The binder covers a mostly helical face of a DUF1844 domain-containing protein from a Planctomycetota bacterium, where exposed aliphatic side chains and tyrosines lie among charged residues.

Target sequence: MPEDAQAKAAPEKEPPAGEEEKEMSFEEAVETPEAKFTILVSSLATQVLVSLGQIENPLSKKKEVDLKSARFSIDLLQMLSDKTRGNLTDIEKRYLDGVLYRLRMGYVEASK

Starting antibody Fv: VH: EVQLVESGGGLVQPGGSLRLSCAASGFDLEDDDMVWVRQAPGKGLEWVAFIFPFGNLPYYADTMKGRFTISRDNSKNTLYLQMNSLRAEDTAVYYCTRDYGPNPEEAVWGQGTLVTVSS VL: DIQMTQSPSSLSASVGDRVTITCSASSSVYDLYWYQQKPGKSPKPWIYRASKLASGVPSRFSGSGSGTDFTLTISSLQPEDFATYYCQHFSFSSWTFGQGTKVEIK

Here is the predicted structure of the unmutated complex.
């Protein structure tokens, strides 16, 4: 059972407490989520929701309305729709169209 | 062809836990917004939780926040609702649904699974 | 949050009657859905965008309204229309349902 004899090998100095940050491996730095079109769309949708004050801003931890940023991010989604015209699966197109529809309605409701 | 089937409901004591499952067929649930809705006996419909494809980012109704966790396992094409610290008022039929917003022909609802919280 | 109030909570009517159900929002909304639910069944999409009938919905159903006030109308009630009807508004991150209107046949 005592196979851990080599673990003691050398008592080595631990770095000071303030230097514990470890480098991430390349895979940890670039993995997850899987690169799918609906992930891109929902990521941009999340940015709009933050700007519409529907979810917390991850930096300020507050719900804040920024209609200019919301409009910009909606315009990015529209540009994505235009650039991908004719090149989406039926499911991808319906998801993007549904997202755009809901976000525009949320924008109008937030701008009252 | 497109179907959602809920399971995992049953009788549980207050303070207990259950995990509900929603098996999807005919589409990949990882590509859609997925939602749990519940209905207490003799009452109306109540939204419970929502999950985006991006980052599996969940949203919850205020009354469920902190007690329920929505998640999915894309390899099994299955949506989950983990319910903890159950209370009598959580007694309901729980439905999963695929949300397509303004296109109701794309909406799919399961048949529901009954959760009863009683001593 | 926007609250949805339906009126009446229940009604009884005879076959052939014209039935009107209302849904009032606590603040202006731009889109409203209606669902039909029969006892023991899951809800079915019925009317979307306030006025457009879902596939398979009989033409005796209609929806109208905008802003805060919406209606679902059945021009000539049939026995198969016995059900509970719910209005719904959604924002992208949350859903709000009315409390329902139960339609019973006299």
């Amino acid at each position: 059972m005592p196979e851990d004899a080599q673990a003691k090998a050398a008592p080595e100095k631990e770095p000071p407490a303030g230097e514990e940050e470890k480098e991430m491996s390349f895979e940890e730095a670039v993995e997850t989520p899987e690169a799918k079109f609906t992930i891109l769309v929902s990521s941009l949708a999340t940015q709009v929701l933050v700007s519409l004050g529907q979810i917390e801003n991850p930096l300020s931890k507050k719900k804040e309305v920024d209609l200019k940023s919301a409009r910009f991010s909606i315009d990015l989604l529209q540009m994505l729709s235009d650039k991908t015209r004719g090149n989406l699966t039926d499911i991808e197109k319906r998801y993007l169209d549904g997202v755009l529809y809901r976000l525009r309605m949320g924008y109008v409701e937030a701008s009252k | 062809e497109v179907q959602l089937v809920e399971s995992g409901g049953g009788l549980v004591q207050p303070g207990g836990s259950l995990r509900l499952s929603c098996a999807a067929s005919g589409f990949d649930l990882e590509d859609d917004d997925m939602v749990w809705v519940r209905q207490a006996p003799g009452k109306g419909l109540e939204w419970v939780a929502f999950i985006f494809p991006f980052g599996n980012l969940p949203y919850y109704a205020d009354t469920m926040k902190g007690r329920f966790t929505i998640s999915r396992d894309n390899s099994k094409n299955t949506l989950y609702l983990q319910m903890n610290s159950l209370r009598a008022e959580d007694t309901a039929v729980y439905y999963c649904t695929r949300d397509y917003g303004p296109n109701p022909e794309e909406a799919v609802w399961g048949q529901g699974t009954l959760v009863t919280v009683s001593s | 949050d926007i609250q949805m109030t339906q009126s009446p909570s229940s009604l009884s009517a005879s076959v052939g009657d014209r039935v009107t159900i209302t849904c009032s929002a606590s603040s202006s909304v731009y889109d409203l859905y209606w669902y039909q639910q029969k006892p023991g069944k899951s809800p079915k999409p019925w009317i979307y965008r306030a006025s457009k009938l879902a596939s398979g919905v009989p033409s005796r159903f209609s929806g109208s309204g905008s802003g805060t006030d919406f209606t679902l109308t059945i021009s000539s009630l049939q026995p198969e229309d016995f059900a509970t009807y719910y209005c719904q508004h959604f924002s992208f991150s949350s859903w709000t349902f009315g409390q329902g209107t139960k339609v019973e046949i006299k």

Every structure here is a prediction, and every change in binding is a computational model's assessment rather than a measurement. Numbering is sequential along each chain, not by an antibody scheme. Binder residues are marked heavy-chain or light-chain, and unmarked residues are the target's. Each mutant is built on and compared with the current lead, initially the starting Fv.

The first mutant is heavy-chain P53K+Y100D. The proline rests against S42 and Y95, and the tyrosine against R94. Computed binding rises sharply, and this becomes the current lead. The lysine keeps the Y95 contact, while the aspartate only grazes R94. The pose shifts: heavy-chain F52 gains R102, heavy-chain F54 gains A45 and L49, and heavy-chain D31 lets go of K36 and T38. Better hydrophobic seating may explain the gain, but neither replacement can be credited alone.

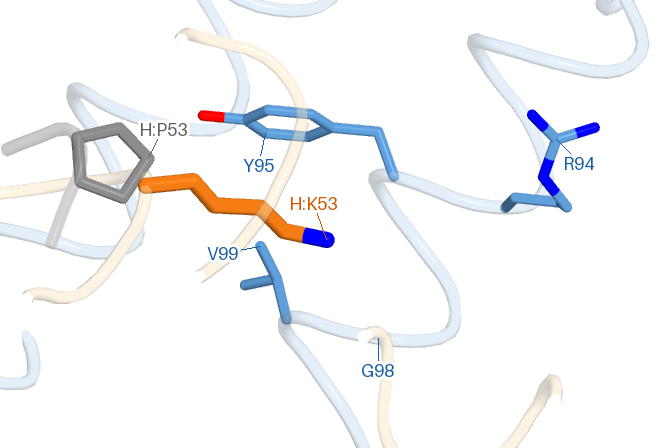
Heavy-chain P53K near R94, Y95 and V99, with the old binder laid onto the new pose (old side chain gray, new orange, target blue). Dashes in these pictures mark polar contacts in a single prediction; the text follows the consensus of the predictions, so the two can differ.

Heavy-chain L57T + light-chain F92Y changes a leucine lying against L49 and I55, and a phenylalanine contacting L49, Q54, R102 and G106. The mutant ranks far worse. No reliable pose emerges, so contacts cannot explain why.

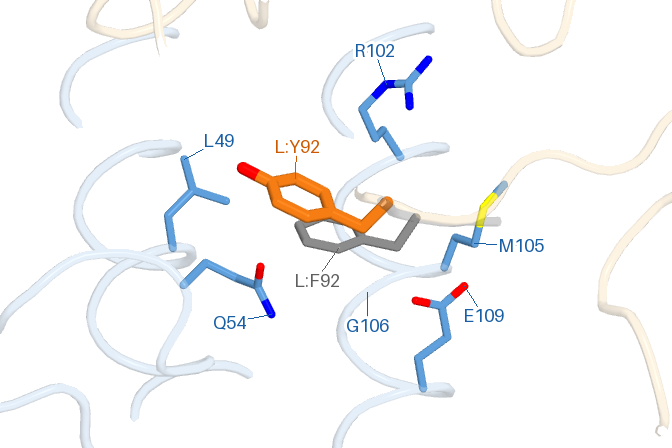
Light-chain F92Y with L49, Q54, R102 and G106.

Light-chain D31E lengthens an acidic side chain that hydrogen-bonds to Y101. It is predicted to be harmless but no help, and is not kept. Glutamate preserves the bond and adds packing on Y101, suggesting that either acid serves.

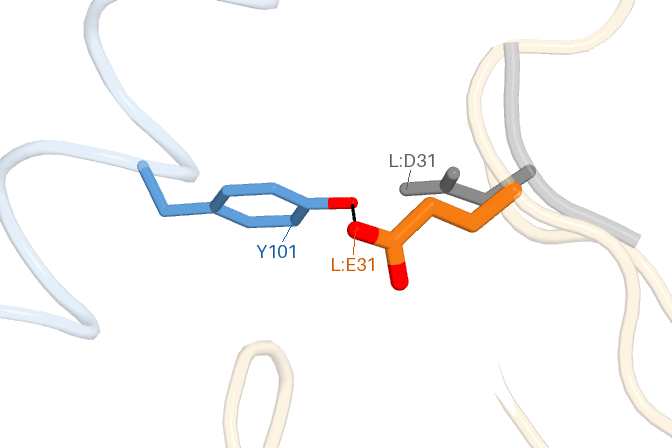
Light-chain D31E beside Y101.

Light-chain D31I gives Y101 a hydrophobic neighbor in place of the same aspartate. Computed binding goes down. Isoleucine touches Y101 and M105 but cannot make the hydrogen bond, and light-chain F90 loses R102. The added packing apparently does not repay these losses.

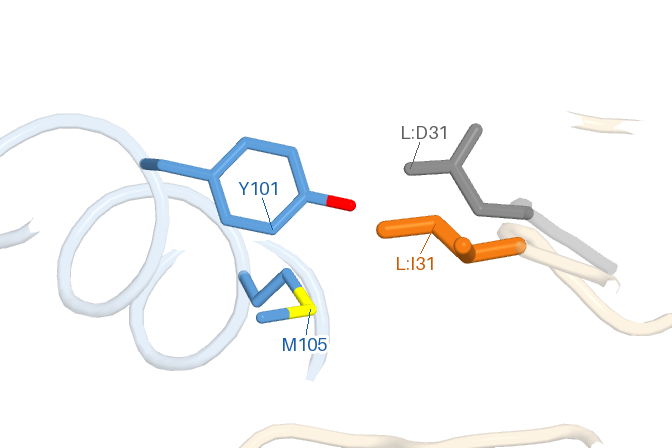
Light-chain D31I with Y101 and M105, the old binder overlaid on the new pose.

Heavy-chain D31Y replaces an aspartate that now only brushes I91 and Y95. It is predicted to strengthen binding and joins the current lead. The tyrosine lies against T38, I91 and Y95 and hydrogen-bonds to K36. Its ring probably covers a partly nonpolar patch that the short acid leaves open.

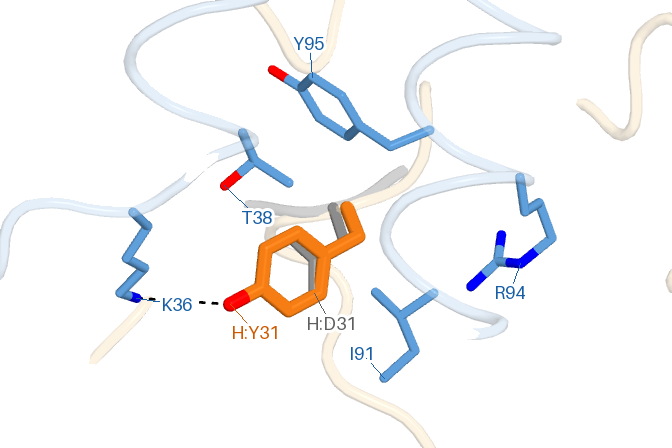
Heavy-chain D31Y among K36, T38, I91 and Y95.

Heavy-chain Y31R+F52H+N103F changes that tyrosine, a phenylalanine against R102 and an asparagine just reaching R94. The result is a far poorer predicted binder. Arginine retains only I91, histidine stays on R102, and the new phenylalanine meets R94, D97 and G98. Heavy-chain E30 loses its salt bridge to K36, and heavy-chain L57 leaves L49. Losing the tyrosine's coverage is a plausible cause, though not an isolated one.

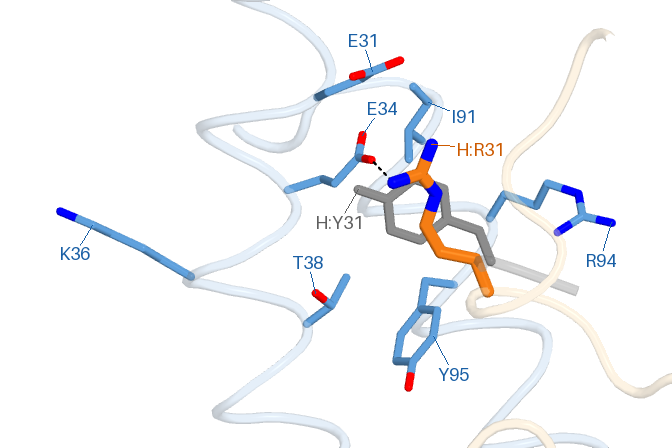
Heavy-chain Y31R with K36, T38, I91 and Y95.

In heavy-chain D32Y + light-chain W95G, the outgoing aspartate forms a salt bridge with R94, while the tryptophan has no lasting target contact. Computed binding is about level, and the current lead stays. The tyrosine skims I91, and the glycine makes no steady contact. Heavy-chain R98 no longer sits close to R94, so reduced repulsion may offset the lost bridge.

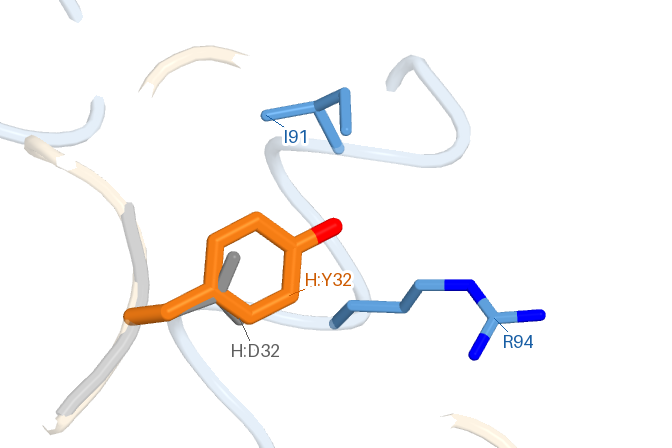
Heavy-chain D32Y near I91 and R94.

Heavy-chain Y31R + light-chain D31G+F90I alters the tyrosine on T38, I91 and Y95, the aspartate bonded to Y101, and a phenylalanine spanning Y101, R102 and M105. Together they are predicted to weaken binding. Arginine reaches I91 and Y95 but brings positive charge near K36, glycine drops the hydrogen bond, and isoleucine scarcely reaches R102 and M105. Any of these could contribute.

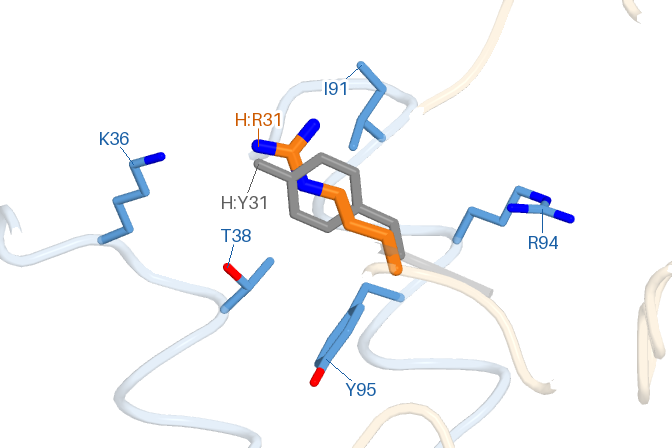
Heavy-chain Y31R beside K36, I91, R94 and Y95.

Heavy-chain L57N puts an amide where leucine meets L49 and I55. The mutant ranks about the same and is set aside. Asparagine touches both residues too, so similar size may matter more here than hydrophobicity.

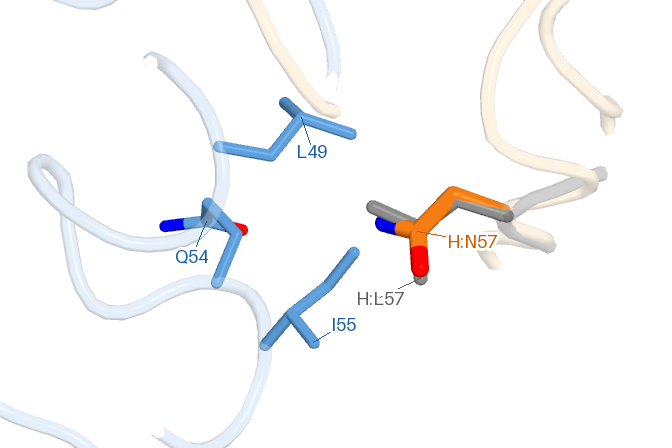
Heavy-chain L57N with L49, Q54 and I55.

Next comes heavy-chain G55I+Y59H + light-chain F92W. The glycine grazes T46, the tyrosine hydrogen-bonds to Q54, and the phenylalanine sits among L49, Q54, R102 and G106. Predicted binding hardly moves, and none is kept. Isoleucine takes up the contacts with target L49 and I55 that heavy-chain L57 loses. Histidine releases Q54, while tryptophan bonds to it and still covers L49. The exchanges seem to cancel.

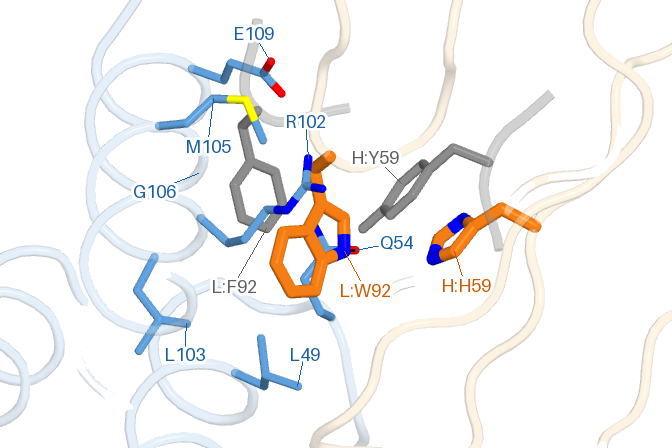
Light-chain F92W and heavy-chain Y59H around L49, Q54, R102 and E109.

Light-chain F92Y, now alone, adds a hydroxyl to the ring that touches L49 and Q54. It ranks worse. Tyrosine hydrogen-bonds to Q54 and gains M105 but leaves L49, while heavy-chain E30 and heavy-chain Y31 lose their bonds to K36. The hydroxyl may draw the ring away from a useful hydrophobic contact.

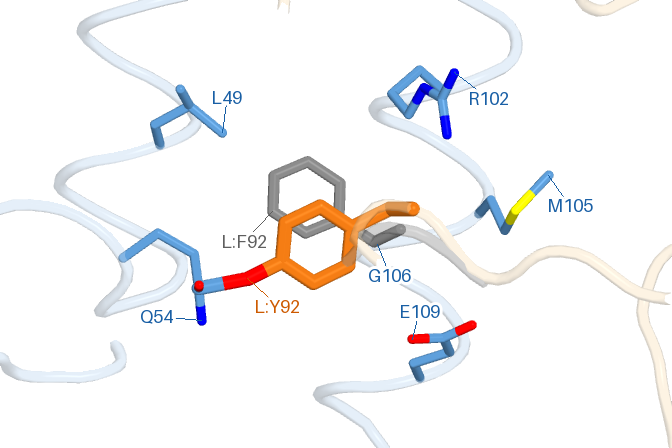
Light-chain F92Y with L49, Q54, R102 and M105, the old binder overlaid on the new pose.

Heavy-chain K53Q + light-chain F90M+F92E replaces the lysine on Y95, the ring across Y101, R102 and M105, and the ring between L49 and G106. Computed binding falls. Glutamine bonds to the Y95 backbone and touches Y95 and V99, while methionine holds only M105. Glutamate bonds to Q54 but gives up L49 and approaches E109. Lost aromatic packing and repulsion between acids are likely, if inseparable, causes.

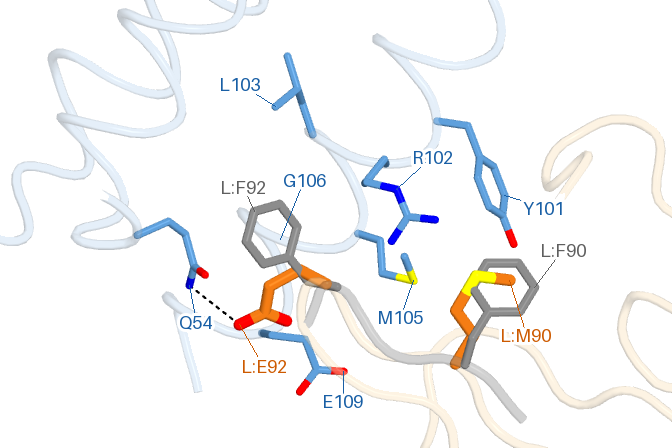
Light-chain F90M+F92E with Q54, Y101, M105 and E109.

Light-chain F92D swaps the ring contacting L49, Q54, R102 and G106 for a short acid. This is predicted to be very harmful. The backbone hydrogen bond to E109 survives, but all the ring's packing disappears and the carboxylate sits near that of E109. Aspartate appears both too small and unsuitably charged for this site.

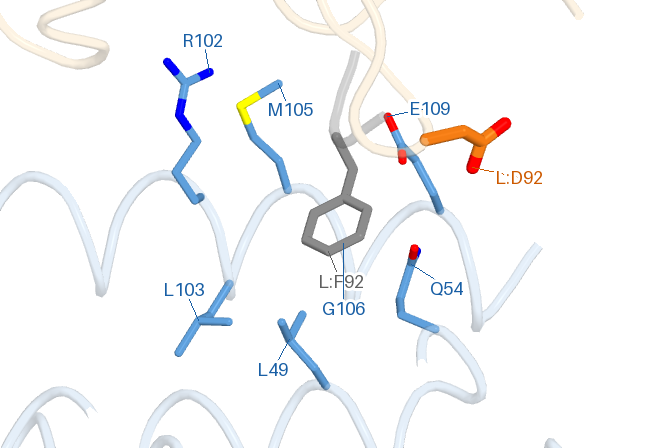
Light-chain F92D among L49, R102, G106 and E109.

Heavy-chain F52Y+P102K changes a phenylalanine resting on R102 and a proline resting on Y101. Computed binding is essentially unchanged, so the current lead stands. Tyrosine keeps R102, and lysine lies against D97. Heavy-chain D99 loses its salt bridge to R102, perhaps balanced by new packing on R102 and L103 from other binder rings.

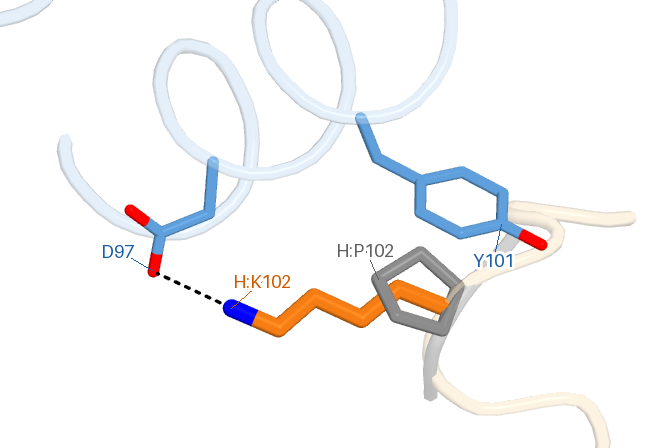
Heavy-chain P102K near D97 and Y101.

Heavy-chain D32R + light-chain S91G reverses the charge paired with R94 and removes a serine side chain at the fringe of R102, M105 and E109. The pair is predicted to be neutral and is not carried forward. Arginine puts like charge beside R94, but heavy-chain R98 no longer does, and the glycine makes a backbone hydrogen bond to R102. These effects may compensate for the missing bridge.

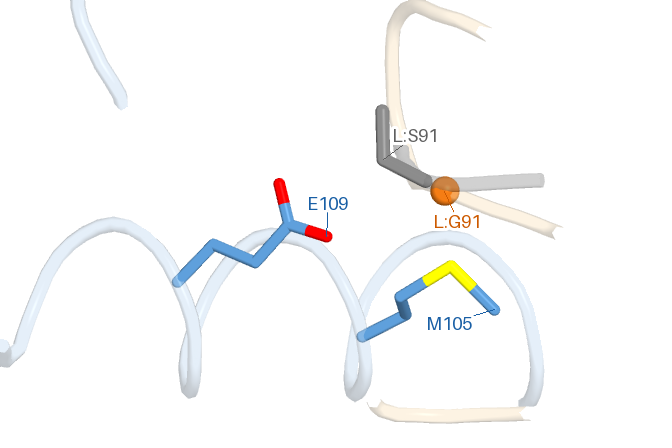
Light-chain S91G with M105 and E109.

Heavy-chain F54V+G55L + light-chain D31E changes a ring touching S42, A45, L49, V99 and L103, the glycine near T46, and the aspartate bonded to Y101. The mutant is a better predicted binder and becomes the current lead. Valine keeps A45 and L49, leucine settles on T46, and glutamate both bonds to and leans on Y101. Heavy-chain F50 gains R102 and heavy-chain F52 gains L103, although the bonds to K36 are lost. Since the glutamate alone changes little, the heavy-chain pair probably contributes by spreading hydrophobic contact along the helix.

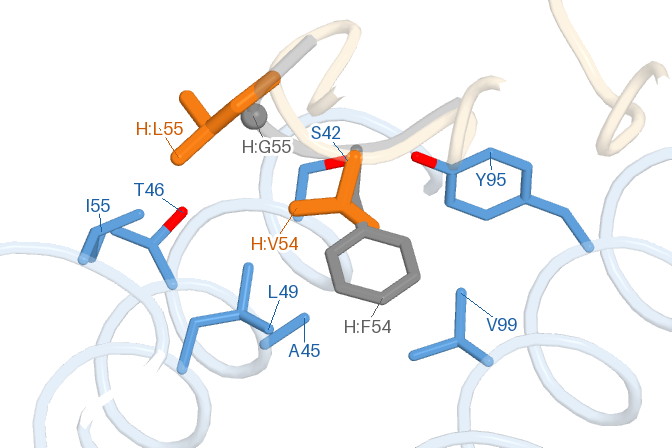
Heavy-chain F54V+G55L with S42, A45, T46 and L49.

The best design overall carries heavy-chain D31Y+P53K+F54V+G55L+Y100D and light-chain D31E. It ranks far better than the start, and its interface is confidently predicted.

Final sequence: VH: EVQLVESGGGLVQPGGSLRLSCAASGFDLEYDDMVWVRQAPGKGLEWVAFIFKVLNLPYYADTMKGRFTISRDNSKNTLYLQMNSLRAEDTAVYYCTRDDGPNPEEAVWGQGTLVTVSS VL: DIQMTQSPSSLSASVGDRVTITCSASSSVYELYWYQQKPGKSPKPWIYRASKLASGVPSRFSGSGSGTDFTLTISSLQPEDFATYYCQHFSFSSWTFGQGTKVEIK

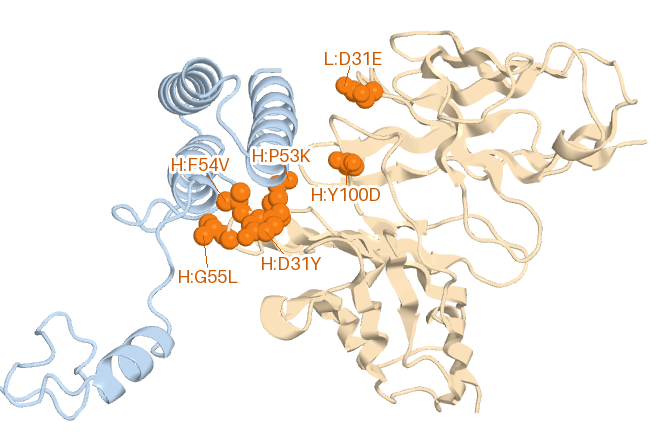
The final complex, target pale blue and binder pale orange, with side chains that differ from the start as orange spheres.

For this target, the predictions favor broad hydrophobic coverage with acids at selected polar sites. Tyrosine at heavy-chain 31 suits the T38, I91 and Y95 patch. Aliphatic residues at heavy-chain 54 and 55 suit A45, T46 and L49, though they are only tested together. Light-chain 92 favors an aromatic ring that stays on L49: phenylalanine, or possibly tryptophan. Phenylalanine at light-chain 90 covers Y101 and M105, and either acid at light-chain 31 supplies a hydrogen bond to Y101.

Lysine at heavy-chain 53 and aspartate at heavy-chain 100 are favored as a pair. In the final model, acids at heavy-chain 32, 100 and 106 meet R94, and those at heavy-chain 33 and 99 meet R102, although not every salt bridge appears essential.

The predictions disfavor an acid or tyrosine at light-chain 92 and trading the Y101 hydrogen bond for packing alone. On the weaker evidence of combined replacements, they also argue against arginine at heavy-chain 31 and against removing the ring at light-chain 90.